Designing a minibinder against V-type ATP synthase subunit F

The target was V-type ATP synthase subunit F from the TACK group.

Target sequence: MVNYMKIVAMGSQDFVAGLKLAGVSEGYVVHDPQDADAKLSTLIKRTDVTLILIEERYAIEISNFYDKYLKLKQPIVAIIPTGRVKEGVRDYMSELIKRTIGVEVVVK

Starting binder: SSDEEKEEIIELLIEVMEDLSAIIAGLEEAVERLENSDLEDAEEAAEELEPIIDNLFKYYEKPEKQVKKLLQ

Co-folded model of the target and the binder:
């Protein structure tokens, strides 16, 4: 009987280490999109993998990622955005923190 | 200068918080996809994600507290 029990993380060293610290049981550190693609093609054939969490920076560099991985119903492949926050959003958060330093000193 | 070093630390902590928030959001979406799937072990996998998400929220709290402390 097939049993889909594992959640697998794939990405940079910091991404994998952080998710493993949080409780993800299996992780693969990758260094380029070719490495990620090769490991993904093997992982999707495993019957014990239910969910693959792949860091966005590698996923967006793999040709035909949607047709190969995202459209699969088993396993579920989820792209996790990290370090890819739009510059405008990042600037807004930076501005909010800077306003909080100044605003909280003056207003509060 | 000390003020410039403090600002750099705050910016790094904000980046950590943004990354953690993005990861948490992605995992919450994965839970939703598992719950809407027909996979035999989908509920079990979604349940396994819950403590992982909880741990990431806890990791988020530390830089948040440090930023508040530095902004005093």
């Amino acid at each position: 009987m097939v049993n889909y029990m594992k959640i697998v993380a794939m990405g940079s060293q910091d991404f994998v280490a952080g998710l493993k610290l949080a409780g993800v049981s299996e992780g693969y550190v990758v260094h380029d999109p070719q490495d990620a693609d090769a490991k993904l093609s093997t992982l999707i054939k495993r019957t014990d993998v239910t969910l693959i969490l792949i860091e966005e920076r590698y996923a967006i560099e793999i040709s035909n990622f949607y047709d190969k991985y995202l459209k699969l119903k088993q396993p579920i492949v989820a792209i996790i955005p990290t370090g890819r926050v739009k510059e405008g959003v990042r600037d807004y958060m930076s501005e909010l923190i800077k306003r909080t330093i100044g605003v909280e000193v003056v207003v509060k | 200068s000390s003020d410039e070093e403090k600002e750099e630390i705050i910016e790094l902590l904000i980046e950590v918080m943004e990354d953690l928030s993005a990861i948490i959001a992605g995992l919450e979406e994965a839970v939703e996809r598992l719950e809407n799937s027909d996979l035999e072990d989908a509920e079990e996998a979604a349940e396994e994600l819950e403590p992982i998400i909880d741990n990431l929220f806890k990791y988020y709290e530390k830089p948040e507290k440090q930023v508040k402390k530095l902004l005093q």

Every structure and binding change described here was computed by a prediction model, and none was measured.

The first candidate was E28L+E48W+Y59F. Binder Glu28 had no stable contact, Glu48 touched target Ile7, and Tyr59 lay against target Leu21 and Ala22, hydrogen bonding to the Leu21 backbone. Predicted affinity was far lower. No reliable complex emerged, leaving the responsible change unclear.

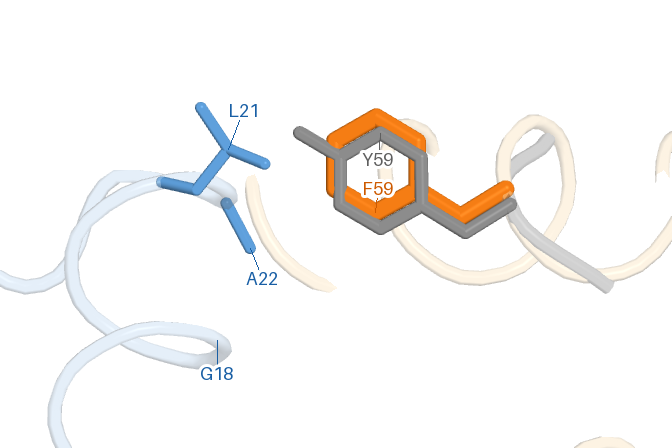
Y59F near target Gly18, Leu21 and Ala22, with the old side chain gray, the new one orange and target residues blue. In every panel, a dashed line is a polar contact in that particular model; only those that persist from model to model count as bonds in the text.

I23V+I52N changed two binder isoleucines: Ile23 sat against target Phe15, Ile80 and Thr82, and Ile52 against target Ala22, Gly23 and Val24. The pair underperformed badly in silico, with no dependable pose. Shrinking one side chain and making the other polar probably weakened two hydrophobic patches at once.

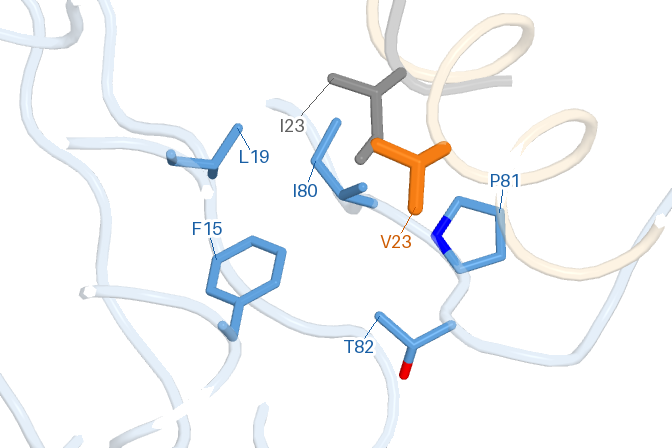
I23V near target Phe15, Ile80 and Thr82.

In A30F+E40R, binder Ala30 had rested on target Leu51, while the loop residue Glu40 had no regular partner. This was expected to hurt greatly. The model could not place the binder with confidence, perhaps because the ring lacked room.

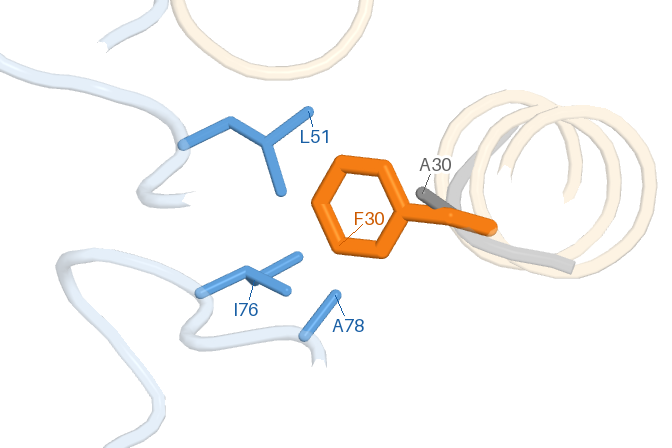
A30F near target Leu51, Ile76 and Ala78.

A30I changed that same Leu51 contact alone. Predicted affinity was lower. Ile30 reached target Ala78 and Ile80 instead, the binder shifted, and its Arg33 lost a hydrogen bond to the target Val77 backbone. The extra bulk seemed to displace the helix.

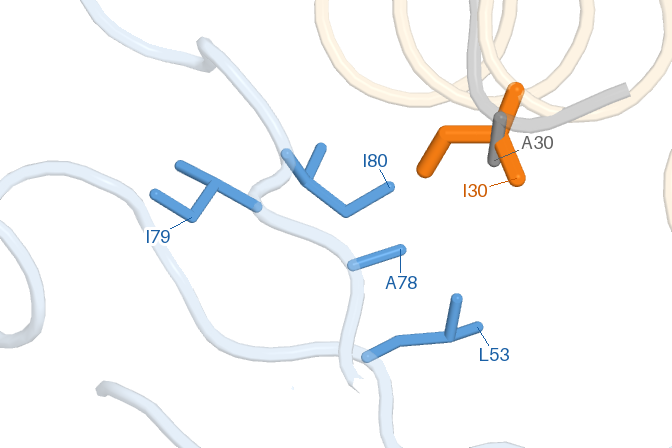
A30I near target Leu53, Ala78 and Ile80.

A22S added a hydroxyl in the binder's first helix, where Ala22 touched target Pro81. It outperformed the starting design in silico and became the parent sequence. Ser22 kept that contact in a shifted pose. Serine can suit exposed backbone, but no new hydrogen bond appeared to explain the gain.

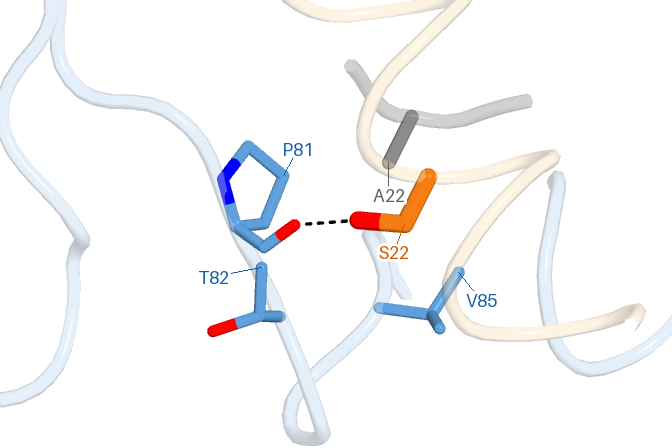
A22S near target Pro81, Thr82 and Val85.

Next came L39M+Y59F+L71R. Binder Leu39 touched target Gln74 and Ile76, Tyr59 still met target Leu21 and Ala22, and Leu71 now had no lasting contact. The set was expected to help and was carried forward. Met39 additionally reached target Thr50, Phe59 kept its packing without the hydrogen bond, and Arg71 stayed free. Methionine's reach may have contributed, and Y59F was evidently tolerable in this company.

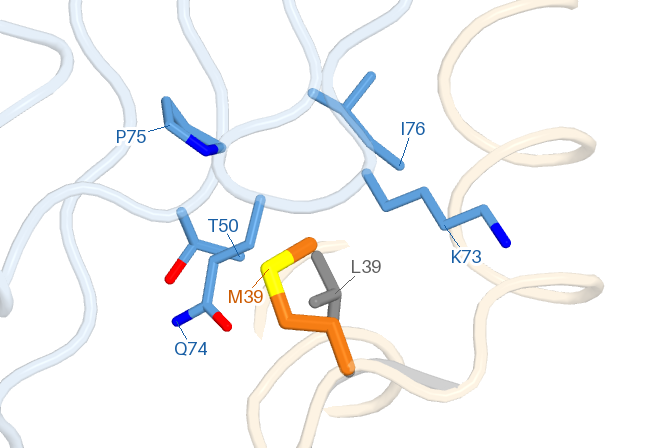
L39M near target Thr50, Gln74 and Ile76.

A42P+A45T+I52M altered the second helix. Binder Ala42 grazed target Thr50, Ala45 touched target Met5, Ile7 and Thr50, and Ile52 covered target residues 22 to 24. Predicted affinity fell sharply. Thr45 hydrogen bonded to target Thr50 and Met52 reached target Ile7, but binder Asp41 and Glu48 lost contacts. Proline may have disturbed the helix.

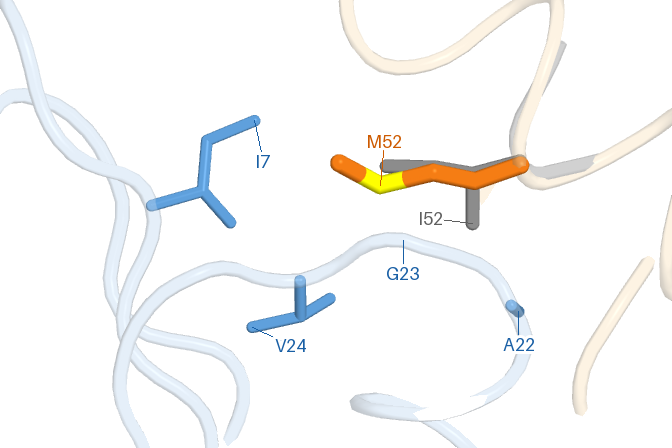
I52M near target Ile7, Ala22, Gly23 and Val24.

A30M+D41E+E48D involved binder Ala30 on target Leu51, Asp41 on target Met5, and Glu48 on target Met5 and Ile7. It fell far below the parent sequence in silico and gave no trustworthy pose. Crowding at position 30 was again plausible, though not isolated.

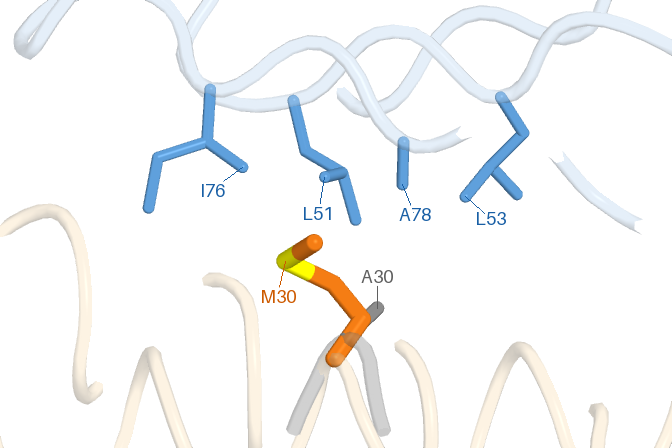
A30M near target Leu51, Leu53 and Ile76.

In E11D+D41S+E61K, binder Glu11 had formed a salt bridge with target Lys86, Asp41 had touched target Met5, and Glu61 had been unengaged. Predicted affinity was higher, and all three changes were kept. Asp11 and Lys61 made no persistent contacts, while Ser41 retained Met5 and hydrogen bonded to target Thr50. A small, neutral hydroxyl probably suited that spot.

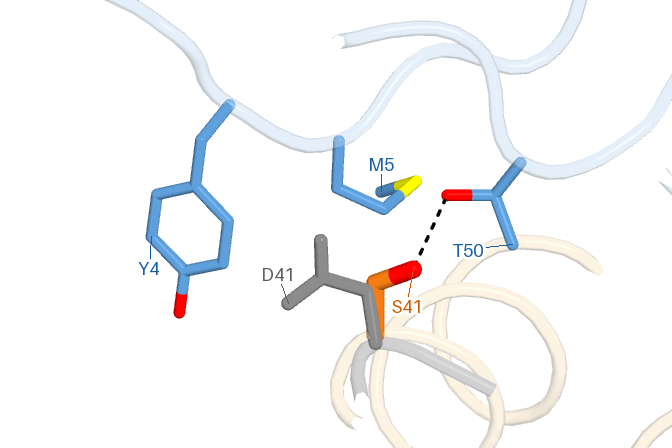
D41S near target Tyr4, Met5 and Thr50.

A45E+K62R+Q66R replaced binder Ala45, against target Met5, Ile7 and Thr50; Lys62, which brushed target Leu96 and Thr100; and the unpartnered Gln66. It was expected to hurt substantially. Glu45 and Arg62 hydrogen bonded to target Thr50 and Thr100 respectively, but the pose moved, position 45 lost Ile7, and binder Ser41 lost its contacts. As with threonine, a larger residue at 45 may have dislodged its neighbors.

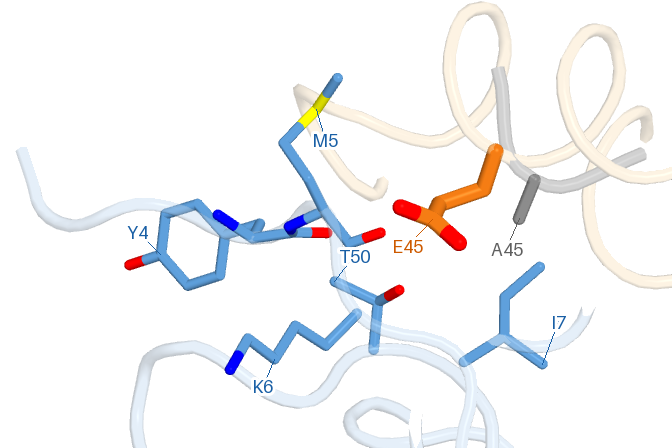
A45E near target Met5, Ile7 and Thr50.

L34E put a charge where binder Leu34 had leaned on target Ile76. Predicted affinity was much lower, and no convincing complex formed. Burying a carboxylate against a hydrophobic strand was the likely cost.

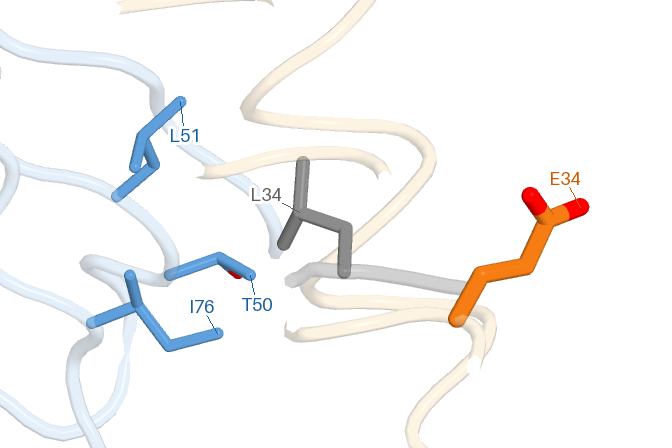
L34E near target Thr50, Leu51 and Ile76.

D19N+S21L+P63K changed binder Asp19, which touched target Thr82, along with Ser21 and Pro63, neither in steady contact. It outperformed in silico and became the parent sequence. Asn19 kept Thr82, the other two stayed unengaged, and the pose shifted, with binder Glu15 losing a salt bridge to target Lys86. Contacts did not explain the gain, though leucine and lysine generally favor helices more than serine and proline do.

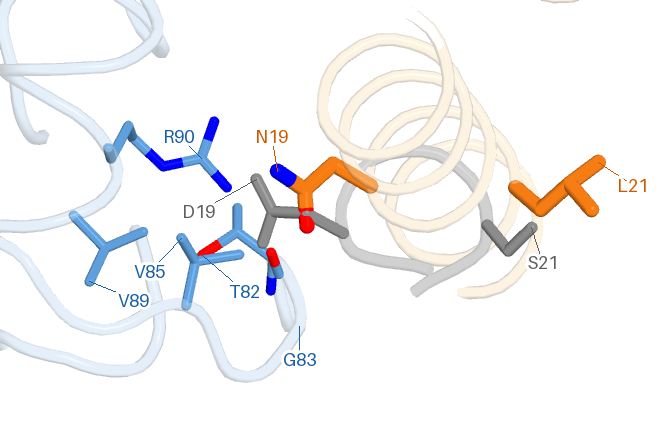
D19N+S21L near target Thr82, Val85 and Arg90.

For S37A+A42E, the old binder residues made only glancing contacts, Ser37 with target Lys73 and Ile76, and Ala42 with target Thr50. The pair was expected to hurt. Glu42 reached target Ile76, but binder Ala30, Arg33 and Met39 each lost packing as the pose shifted, which probably outweighed the addition.

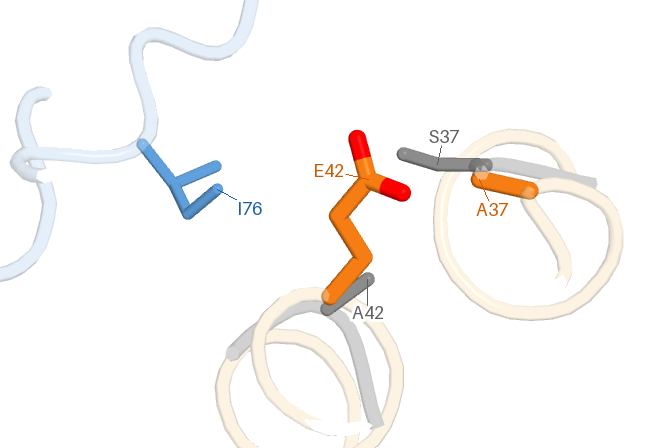
S37A+A42E near target Ile76.

L27A+R33Y+E48Y replaced binder Leu27 on target Leu53, Arg33 on target Ile76 and the Val77 backbone, and Glu48 on target Met5 and Ile7. It underperformed severely in silico. In a different pose, Ala27 only skimmed target Ile80, Tyr33 had no partner, and Tyr48 traded Ile7 for target Thr50. Losing two holds on the target's strands was a likely cause.

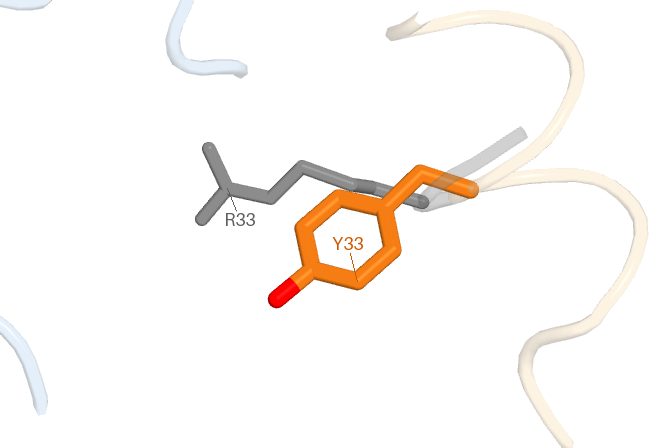
R33Y, with no target residue close enough to be drawn.

In E8N+N19Y, binder Glu8 had touched target Met93, and Asn19 target Thr82. Predicted affinity was about the same, so the parent sequence stayed. Asn8 lost its contact, while Tyr19 added packing on target Val85, Val89 and Met93 and hydrogen bonds to Asp14 and the Phe15 backbone. The changes may have offset each other.

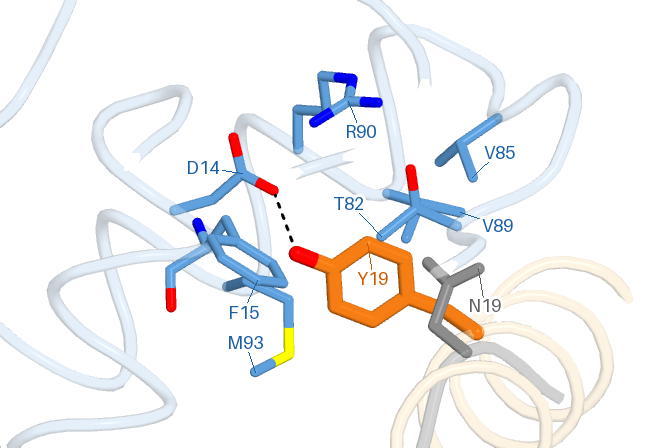
N19Y near target Asp14, Phe15, Val85 and Met93.

L12A+N19P changed binder Leu12, against target Met93 and Ile97, and Asn19, against target Thr82. Predicted affinity dropped. The pose moved, Ala12 lost both partners and Pro19 hardly reached Thr82. Lost hydrophobic surface and a mid-helix proline could each have contributed.

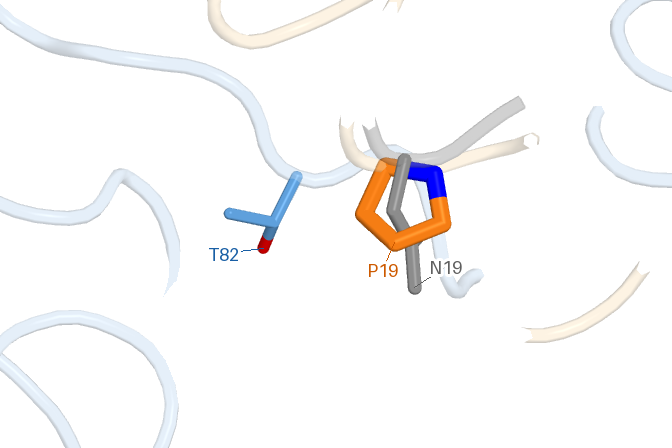
N19P near target Thr82.

A30G+L34M+N55Q involved binder Ala30 on target Leu51, Leu34 on target Ile76, and Asn55, which hydrogen bonded to the target Ala22 backbone. This was expected to hurt considerably. Met34 held Ile76, but Gly30 lost its contact, Gln55 lost the hydrogen bond, and binder Met39 and Ser41 gave up packing in a shifted pose. Glycine may have been too small or too flexible here.

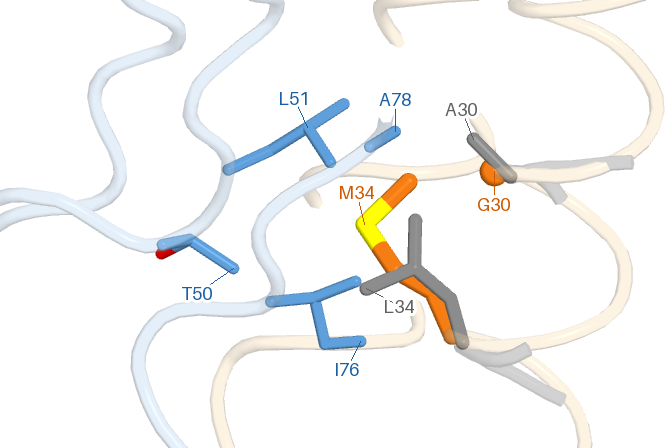
A30G+L34M near target Leu51, Ile76 and Ala78.

In E15D+E64Y, binder Glu15 had only brushed target Val85, and Glu64 had no consistent partner. Predicted affinity rose, and both changes were kept. The pose shifted, Asp15 formed a salt bridge with target Lys108, and Tyr64 lay against target Val103, Glu104 and Val106. Binder Asp11 and Ile14 also met this C-terminal tail, whose capture probably outweighed binder Asn19 losing Thr82.

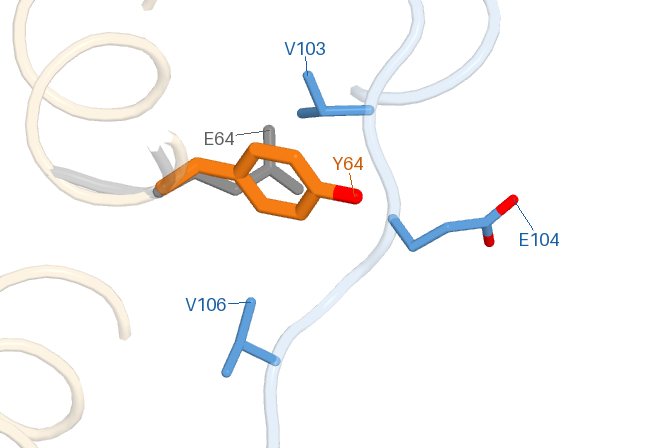
E64Y near target Val103, Glu104 and Val106.

I24V+F59L+R71D replaced binder Ile24 on target Met93, Phe59 on target Leu21 and Ala22, and Arg71, by now hydrogen bonded to the target Val107 backbone. It underperformed the parent sequence in silico. None of the new residues kept those contacts, and binder Asp11 and Ile14 let go of the tail. Shorter side chains probably could not span the gaps.

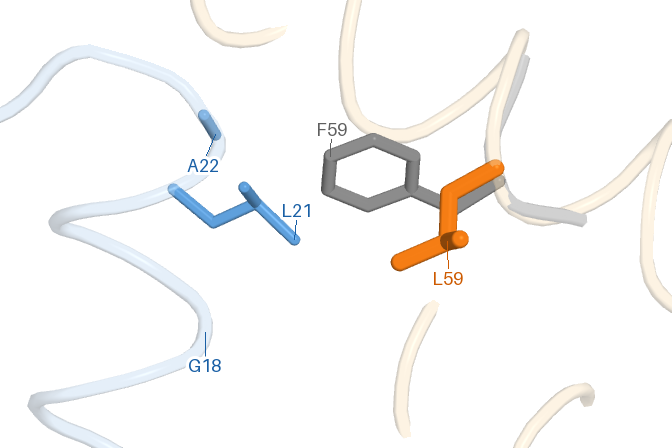
F59L near target Gly18, Leu21 and Ala22.

The best design overall was therefore the E15D+E64Y candidate, carrying A22S+L39M+Y59F+L71R+E11D+D41S+E61K+D19N+S21L+P63K+E15D+E64Y. It far outperformed the starting binder in silico, with a confidently predicted interface.

Final binder: SSDEEKEEIIDLLIDVMENLLSIIAGLEEAVERLENSDMESAEEAAEELEPIIDNLFKFYKKKYKQVKKLRQ

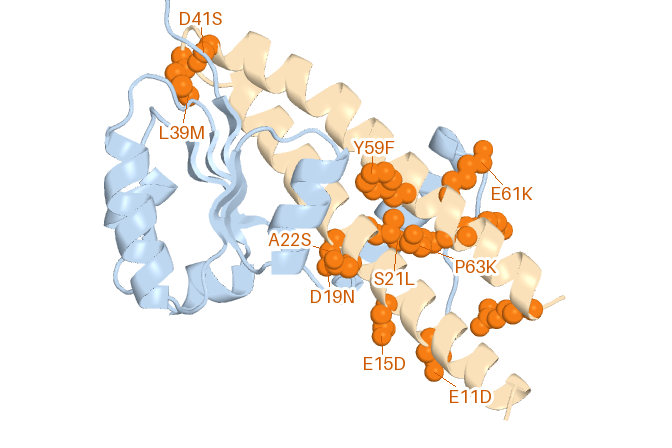
The whole final complex, with the target pale blue, the binder pale orange and side chains that differ from the start as orange spheres.

The predictions favored a hydrophobic core: binder Ile23 on target Phe15 and Ile80, Leu27 on target Leu53, Leu34 on target Ile76, and Ile52 and an aromatic residue at 59 along target residues 21 to 24. Binder positions 30 and 45 did best as alanine. Polar support came from binder Arg33 and Asn55 bonding to target backbone, Ser41 to target Thr50, and Ser22, in the final complex, to the backbone of target residues 83 to 85. The target's tail appeared to suit an acid at binder position 15, an aromatic at 64 and arginine at 71.

The predictions argued against charge at binder position 34 and bulk at 30, both tested alone. Less certainly, since those changes came in groups, they disfavored helix prolines, larger residues at 45, replacing Glu48 and trimming hydrophobic anchors. New hydrogen bonds were not expected to pay when existing packing was lost.